User: The target is a thioredoxin family protein from Bacillota: MNLNGFLGAVVFMELYANAENLERVIIENEMVLVFFGNNSCGVCRDIKPKVKALLQKYPRIQGVFIDADSSIELSAVYNIFSLPAILVFTEGKEAVREARHISLRELEQKLDRYYYLLFEP

The starting design is a 74-residue helical minibinder: MTREEKLEAKMAELLQYLKEYAKTDERARELKEELMALYREFIEAEEVDEELFRRGAALSEEIFAFVAEKAAQQ

In silico complex, binder last:
Amino acid sequence: MNLNGFLGAVVFMELYANAENLERVIIENEMVLVFFGNNSCGVCRDIKPKVKALLQKYPRIQGVFIDADSSIELSAVYNIFSLPAILVFTEGKEAVREARHISLRELEQKLDRYYYLLFEP
Amino acid sequence: MTREEKLEAKMAELLQYLKEYAKTDERARELKEELMALYREFIEAEEVDEELFRRGAALSEEIFAFVAEKAAQQ
């Protein structure tokens, strides 16, 4: 069940650090936003709630939070070399990659375009 | 609307039909993948040049014909 599709509720799915589980979520959902961060990153702590709030605009985007401290393997698999990082997948394929100095305005613009393509004819 | 915006709107409409047909039709799945890949090129481009626009228009025409043919078979 995609919790982001519930009225007014946006929940990051916090996955156990396992590449197979993340790949499954990416493949099984039409649009996924993956946020890589950790608790030792002040920028990550500042931006995570803002991204969560932004996702409320997009109930059909499945949000996923990956604690990079919990899995260096996942960071390596997805080529994450700096935090915070945001990947967006559409139909199982990487469509957006933002890292370090993330512009929420630019992210929102890209989310708008993909979201309307997939869900809002 | 600019011609690019009109084409994007057309792509979005066609994708919805393709998603339904792709559940059972291999050609629809192929066209859907092509449309998604081309749309990613649109979003990543600083400007949509004439070649990219022509490719998008051609794919959209192909998909429209496919969808119309499938609808006539229902």

How does it sit on the target?

Model: It has no reliably predicted placement, so its contacts are unknown. All structures and effects on binding here are computed estimates, not measurements.

User: The first round changes binder E to V at position 13, in helix 1. Is it likely to gain or lose affinity?

Model: Likely to lose it, so the start stands. Valine removes a negative charge, but there is no dependable pose to explain the decline.

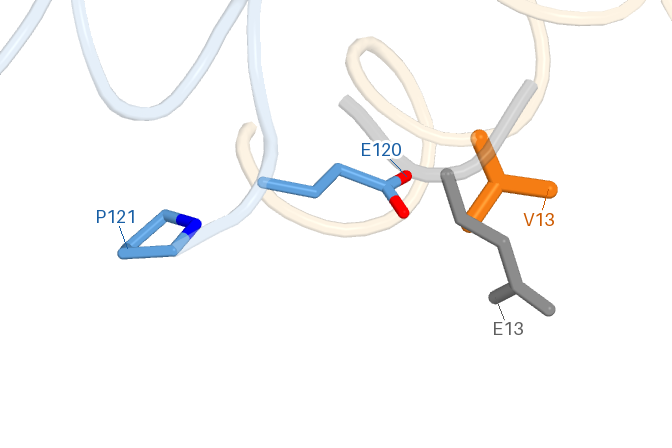
E to V at position 13 near target E120 and P121, with the old side chain gray, the new one orange and target residues blue. The close-ups each come from a single predicted structure, whose polar contacts are dashed; only those that persist from model to model count as bonds in the text.

User: Does binding get worse or better with K to R at position 19, in helix 1, and E to Y at position 44, in helix 2?

Model: Worse, most likely. The placement stays uncertain, and neither substitution can be singled out.

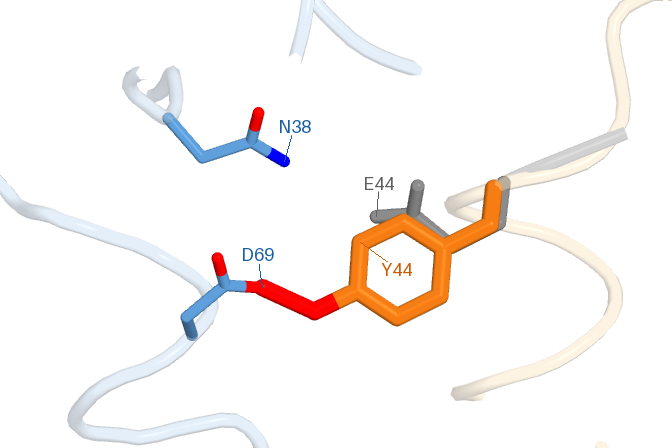
E to Y at position 44 with target N38 and D69, the old binder overlaid on the new pose.

User: Should we expect improvement from Y to W at position 39 and R to I at position 40, both in helix 2?

Model: No, expect a decline. A larger ring and a hydrophobic neighbor still leave the binder without a clear seat.

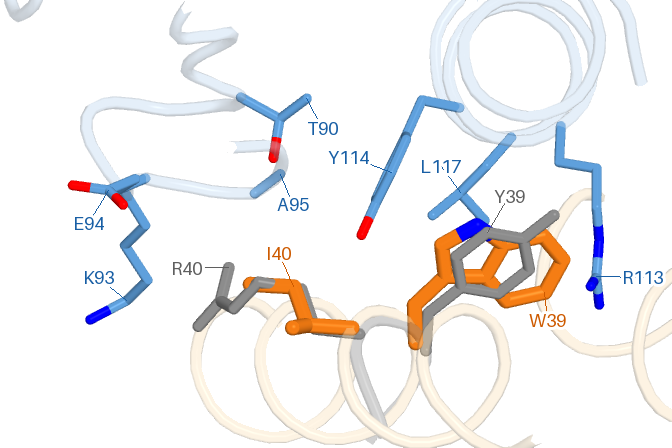
Y to W at position 39 and R to I at position 40, with target T90, Y114 and L117.

User: Assess A to W at position 12, in helix 1, with R to F at position 40.

Model: Likely to lose affinity. The two added aromatics bring no trustworthy pose, so the cause is unclear.

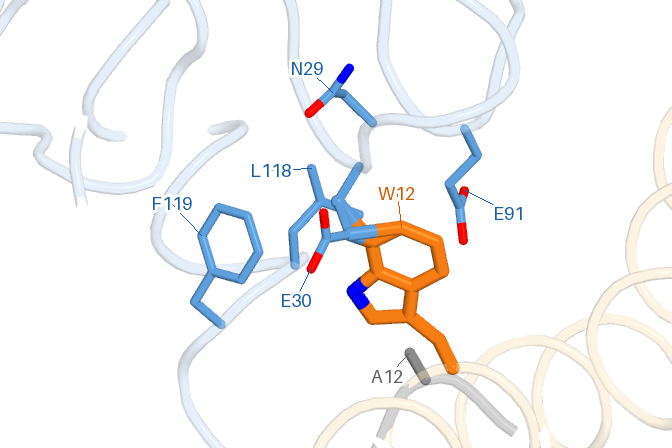
A to W at position 12 with target E30, L118 and F119, the old binder overlaid on the new pose.

User: Is binding worse or better with M to H at position 36, in helix 2?

Model: Worse, most likely. A polar ring replaces a flexible hydrophobic chain, and the placement remains unresolved. The start is still the best design so far.

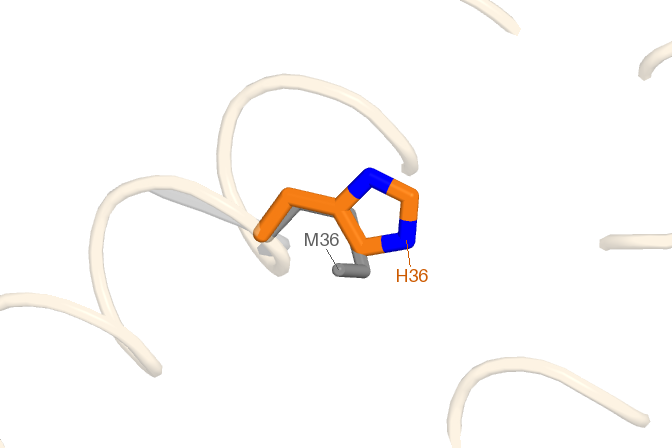
M to H at position 36, the old binder overlaid on the new pose, with no target residue nearby.

User: If we introduce Y to A at position 39, should the binder improve?

Model: Yes, improvement is expected, and this becomes the best design so far. The binder now takes a definite pose, with its A39 against L117 on a target helix. Tyrosine may have been too bulky to let the helices meet, which also fits the decline of the tryptophan variant.

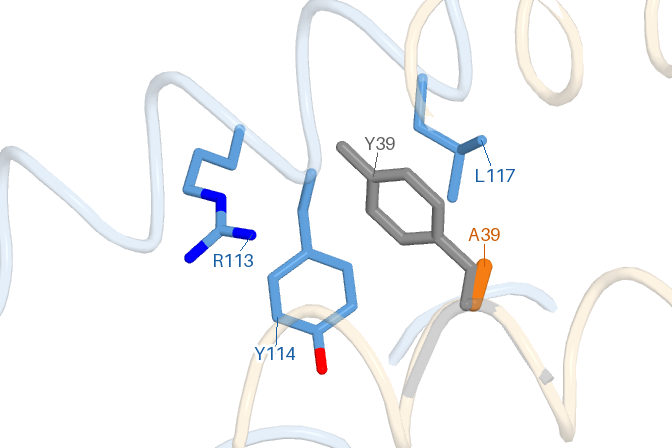
Y to A at position 39, with target R113, Y114 and L117.

User: Binder A12 rests on target Y116, L117 and P121. Binder R40 hydrogen-bonds to the side chain and backbone of target T90 and lies against K93, A95 and Y114. Assess A to I at position 12 with R to P at position 40.

Model: Likely to lose a great deal of affinity, and the pose becomes uncertain. Proline cannot make arginine's hydrogen bonds and may distort helix 2, while isoleucine may crowd a tight contact. Either could be responsible.

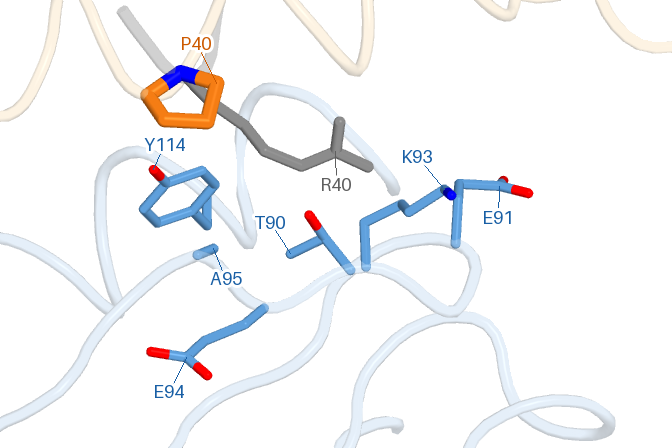
R to P at position 40, overlaid on the earlier pose, with target T90, K93, A95 and Y114.

User: In helix 1, binder A9 grazes target Y116, and binder E13 grazes target P121. Is binding worse or better with A to K at position 9 and E to V at position 13?

Model: Much better, most likely, and both are carried forward. The contacts don't explain it: both new residues still only brush the same partners, and binder I43 loses a backbone hydrogen bond to target R113. A less negative helix may suit the target's acidic tail. However, valine alone was unfavorable in the starting design, and neither substitution is isolated in this one.

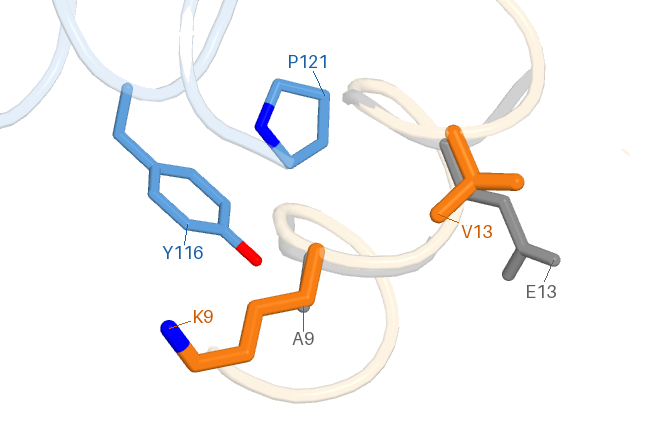
A to K at position 9 and E to V at position 13, with target Y116 and P121.

User: Binder K19 forms a salt bridge with target E30 and a hydrogen bond to the target's L118 backbone, and binder A12 sits as before. Should A to W at position 12 with K to H at position 19 help?

Model: No, expect a steep decline, with no reliable pose. Tryptophan probably overfills alanine's space, and histidine, shorter and mostly neutral, is a poor partner for glutamate. Their effects can't be separated.

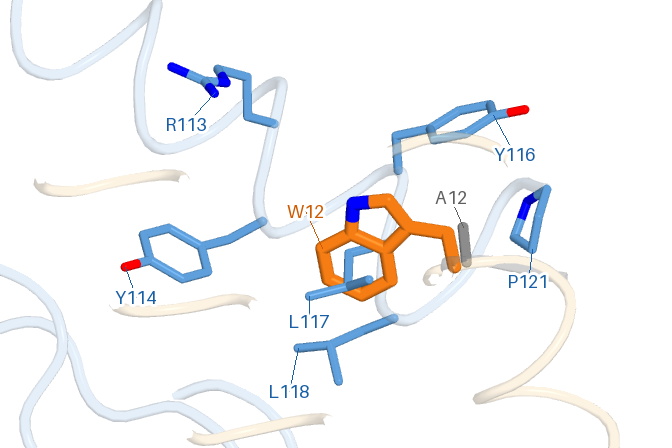
A to W at position 12, overlaid on the earlier pose, with target Y116, L117 and P121.

User: Assess Y to L at position 17, in helix 1, with A to V at position 57, in helix 3. Neither old residue consistently touches the target.

Model: Likely to lose affinity heavily, along with any clear placement. Direct contacts offer no explanation, though the substitutions may disturb how the binder's own helices fit together.

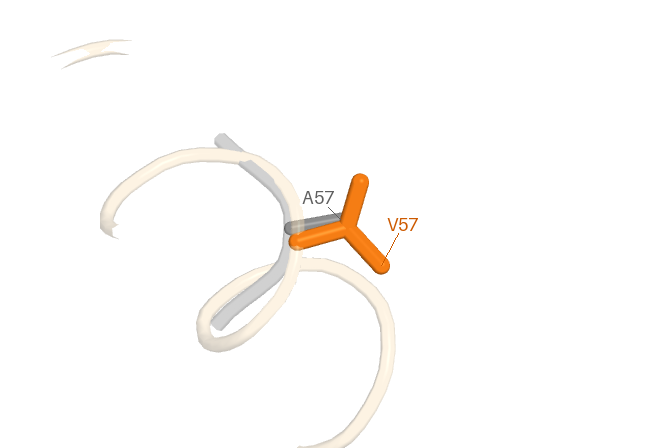
A to V at position 57, overlaid on the earlier pose, with no target residue nearby.

User: Binder L15 and M36 both lie against target L117 and L118, and M36 also meets target E91. Is binding worse or better with L to F at position 15 and M to Y at position 36?

Model: Much worse, most likely. Binder F15 keeps both leucines, while Y36 hydrogen-bonds to target T90 and leaves L118. Binder R40 loses its bond to the T90 backbone, and binder A12 and Q16 slip off target P121. The two larger rings probably shift the binder at a cost the new bonds don't repay.

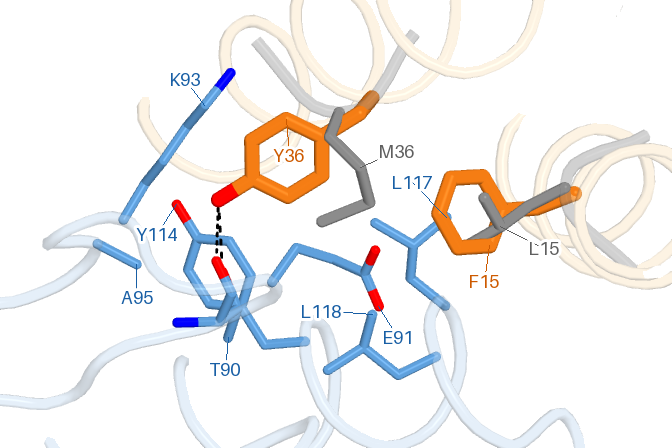
L to F at position 15 and M to Y at position 36, with target T90, E91, L117 and L118.

User: In helix 2, binder F42 skims target R113. Binder E44 packs and forms a salt bridge with target K110, and hydrogen-bonds to Y114. Should we expect improvement from F to W at position 42 and E to D at position 44?

Model: Yes, improvement is expected, and both join the best design so far. Binder W42 still only skims R113, and D44 keeps just the salt bridge. Binder I43 gains contact with target K110, while binder M36 and A39 lose target E91 and L117, respectively. The shorter acid may let K110 settle against I43, but the contacts don't clearly explain the gain or show which substitution earns it.

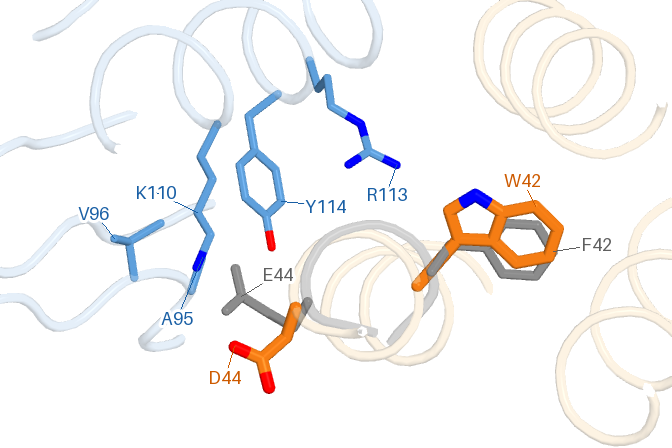
F to W at position 42 and E to D at position 44, with target K110, R113 and Y114.

User: Binder A12 still touches target Y116, L117 and P121. Assess A to I at position 12 alone.

Model: Likely to lose a lot of affinity. Isoleucine keeps Y116 and L117 but loses P121. Binder K9 comes off target Y116, and binder Q16 loses its hydrogen bonds to the target backbone at L117 and L118. The branched side chain seems to wedge helix 1 away, consistent with the decline of every variant that enlarges position 12.

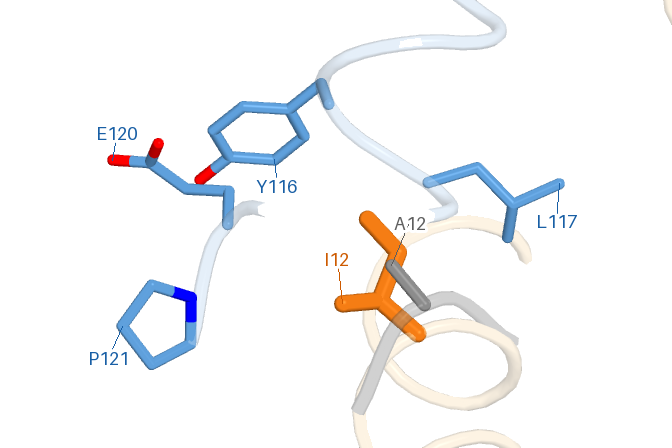
A to I at position 12, with target Y116, L117, E120 and P121.

User: Binder I43 nestles against target K110, R113 and Y114, and binder L15 against the two target leucines. Is binding worse or better with L to F at position 15 and I to M at position 43?

Model: Much worse, most likely. Binder F15 adds target E91, but M43 loses target K110. The binder's D44 salt bridge also goes, as does its A12 contact with target P121. Flexible methionine may support K110 less well than compact isoleucine, though the phenylalanine could contribute.

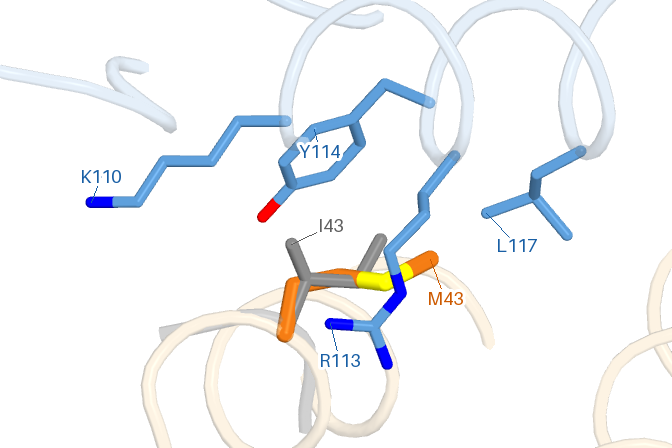
I to M at position 43, with target K110, R113, Y114 and L117.

User: Binder Q16 bonds to the target backbone at L117 and L118 and touches P121. If we pair L to F at position 15 with Q to N at position 16, should the binder improve?

Model: No, expect no meaningful change, so neither is kept. Binder F15 again touches target E91 and both leucines, and the shorter N16 loses only the L118 bond. Phenylalanine thus looks tolerable, which casts suspicion on its partners at positions 36 and 43 in earlier rounds without isolating them.

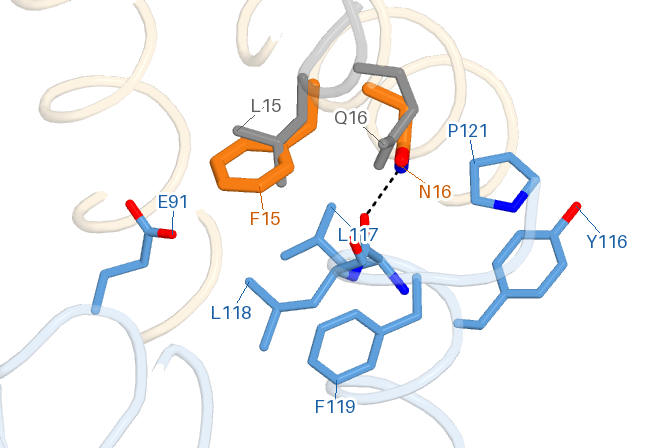
L to F at position 15 and Q to N at position 16, with target E91, L117, L118 and P121.

User: Binder E8, in helix 1, forms a salt bridge with target R113. Assess E to D at position 8.

Model: Likely to lose affinity. The bridge persists and binder M36 regains target E91, so the contacts show no obvious cause. Aspartate's shorter reach may make the pairing less comfortable.

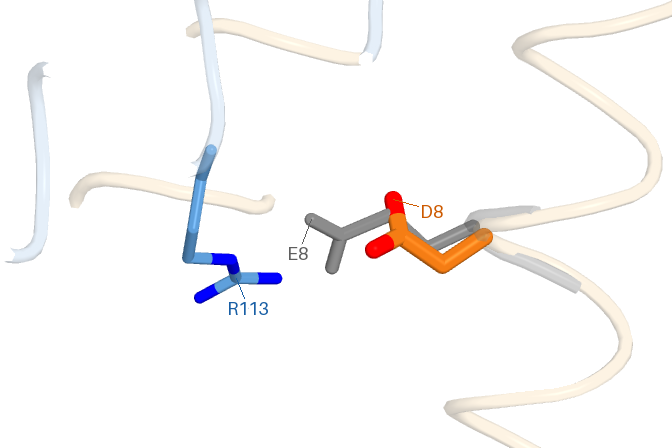
E to D at position 8, with target R113.

User: Binder R40 still bonds to target T90 and lies along K93, A95 and Y114. Is binding worse or better with R to D at position 40?

Model: Much worse, most likely, and the pose is no longer dependable. Aspartate is probably too short to replace those contacts, and it brings negative charge near target E91 and E94. The variants with isoleucine, phenylalanine or proline here also declined, though each had a second substitution.

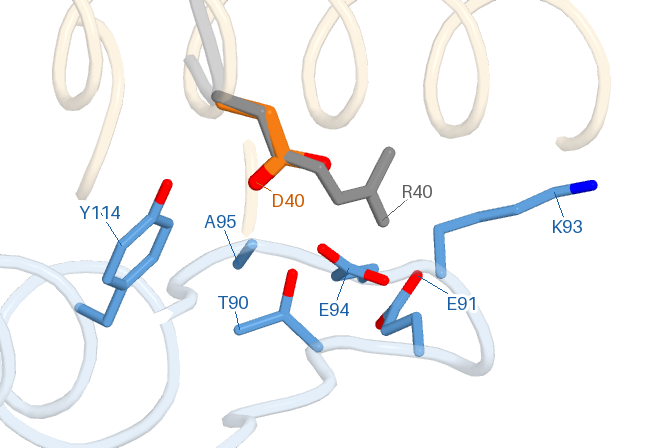
R to D at position 40, overlaid on the earlier pose, with target T90, E91, E94 and Y114.

User: Which design ranks highest overall, and what does this target want?

Model: The best has A to K at position 9, E to V at 13, Y to A at 39, F to W at 42 and E to D at 44. It has a confidently modelled interface and is predicted to bind far better than the start.

Its sequence is: MTREEKLEKKMAVLLQYLKEYAKTDERARELKEELMALAREWIDAEEVDEELFRRGAALSEEIFAFVAEKAAQQ

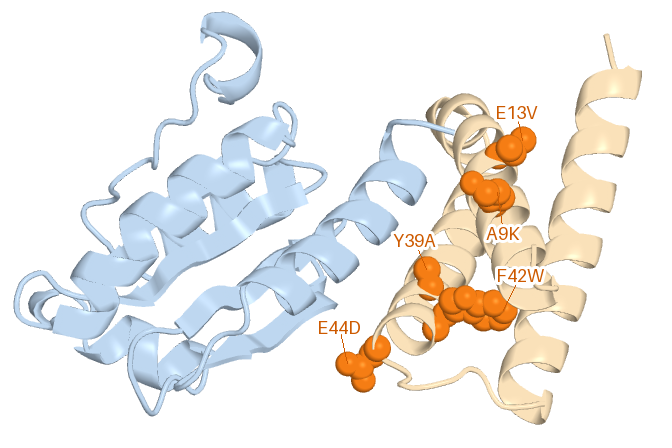
The final complex, with the target pale blue, the binder pale orange and side chains that differ from the start as orange spheres.

The predictions favor two binder helices fitted closely around the target's stretch from K110 to P121. Binder positions 12 and 39 do best with alanine, apparently allowing a close approach. Medium-sized hydrophobic side chains supply the packing, with binder L15 and M36 on target L117 and L118, and binder I43 on target K110, R113 and Y114.

Polar contacts surround that patch. Binder R40 reaches target T90, and an amide at binder position 16 bonds to the target backbone. Binder acids E8 and D44 pair with target R113 and K110, while binder K19 and K32 pair with target E30 and E91. The binder pairs K9 with V13 and W42 with D44 are favored, for reasons the contacts leave open.

The predictions argue against bulk at position 12 or 39, replacing the binder's R40, or shortening its E8. Paired substitutions also suggest caution at positions 19, 36 and 43, and at 17 and 57, away from the interface.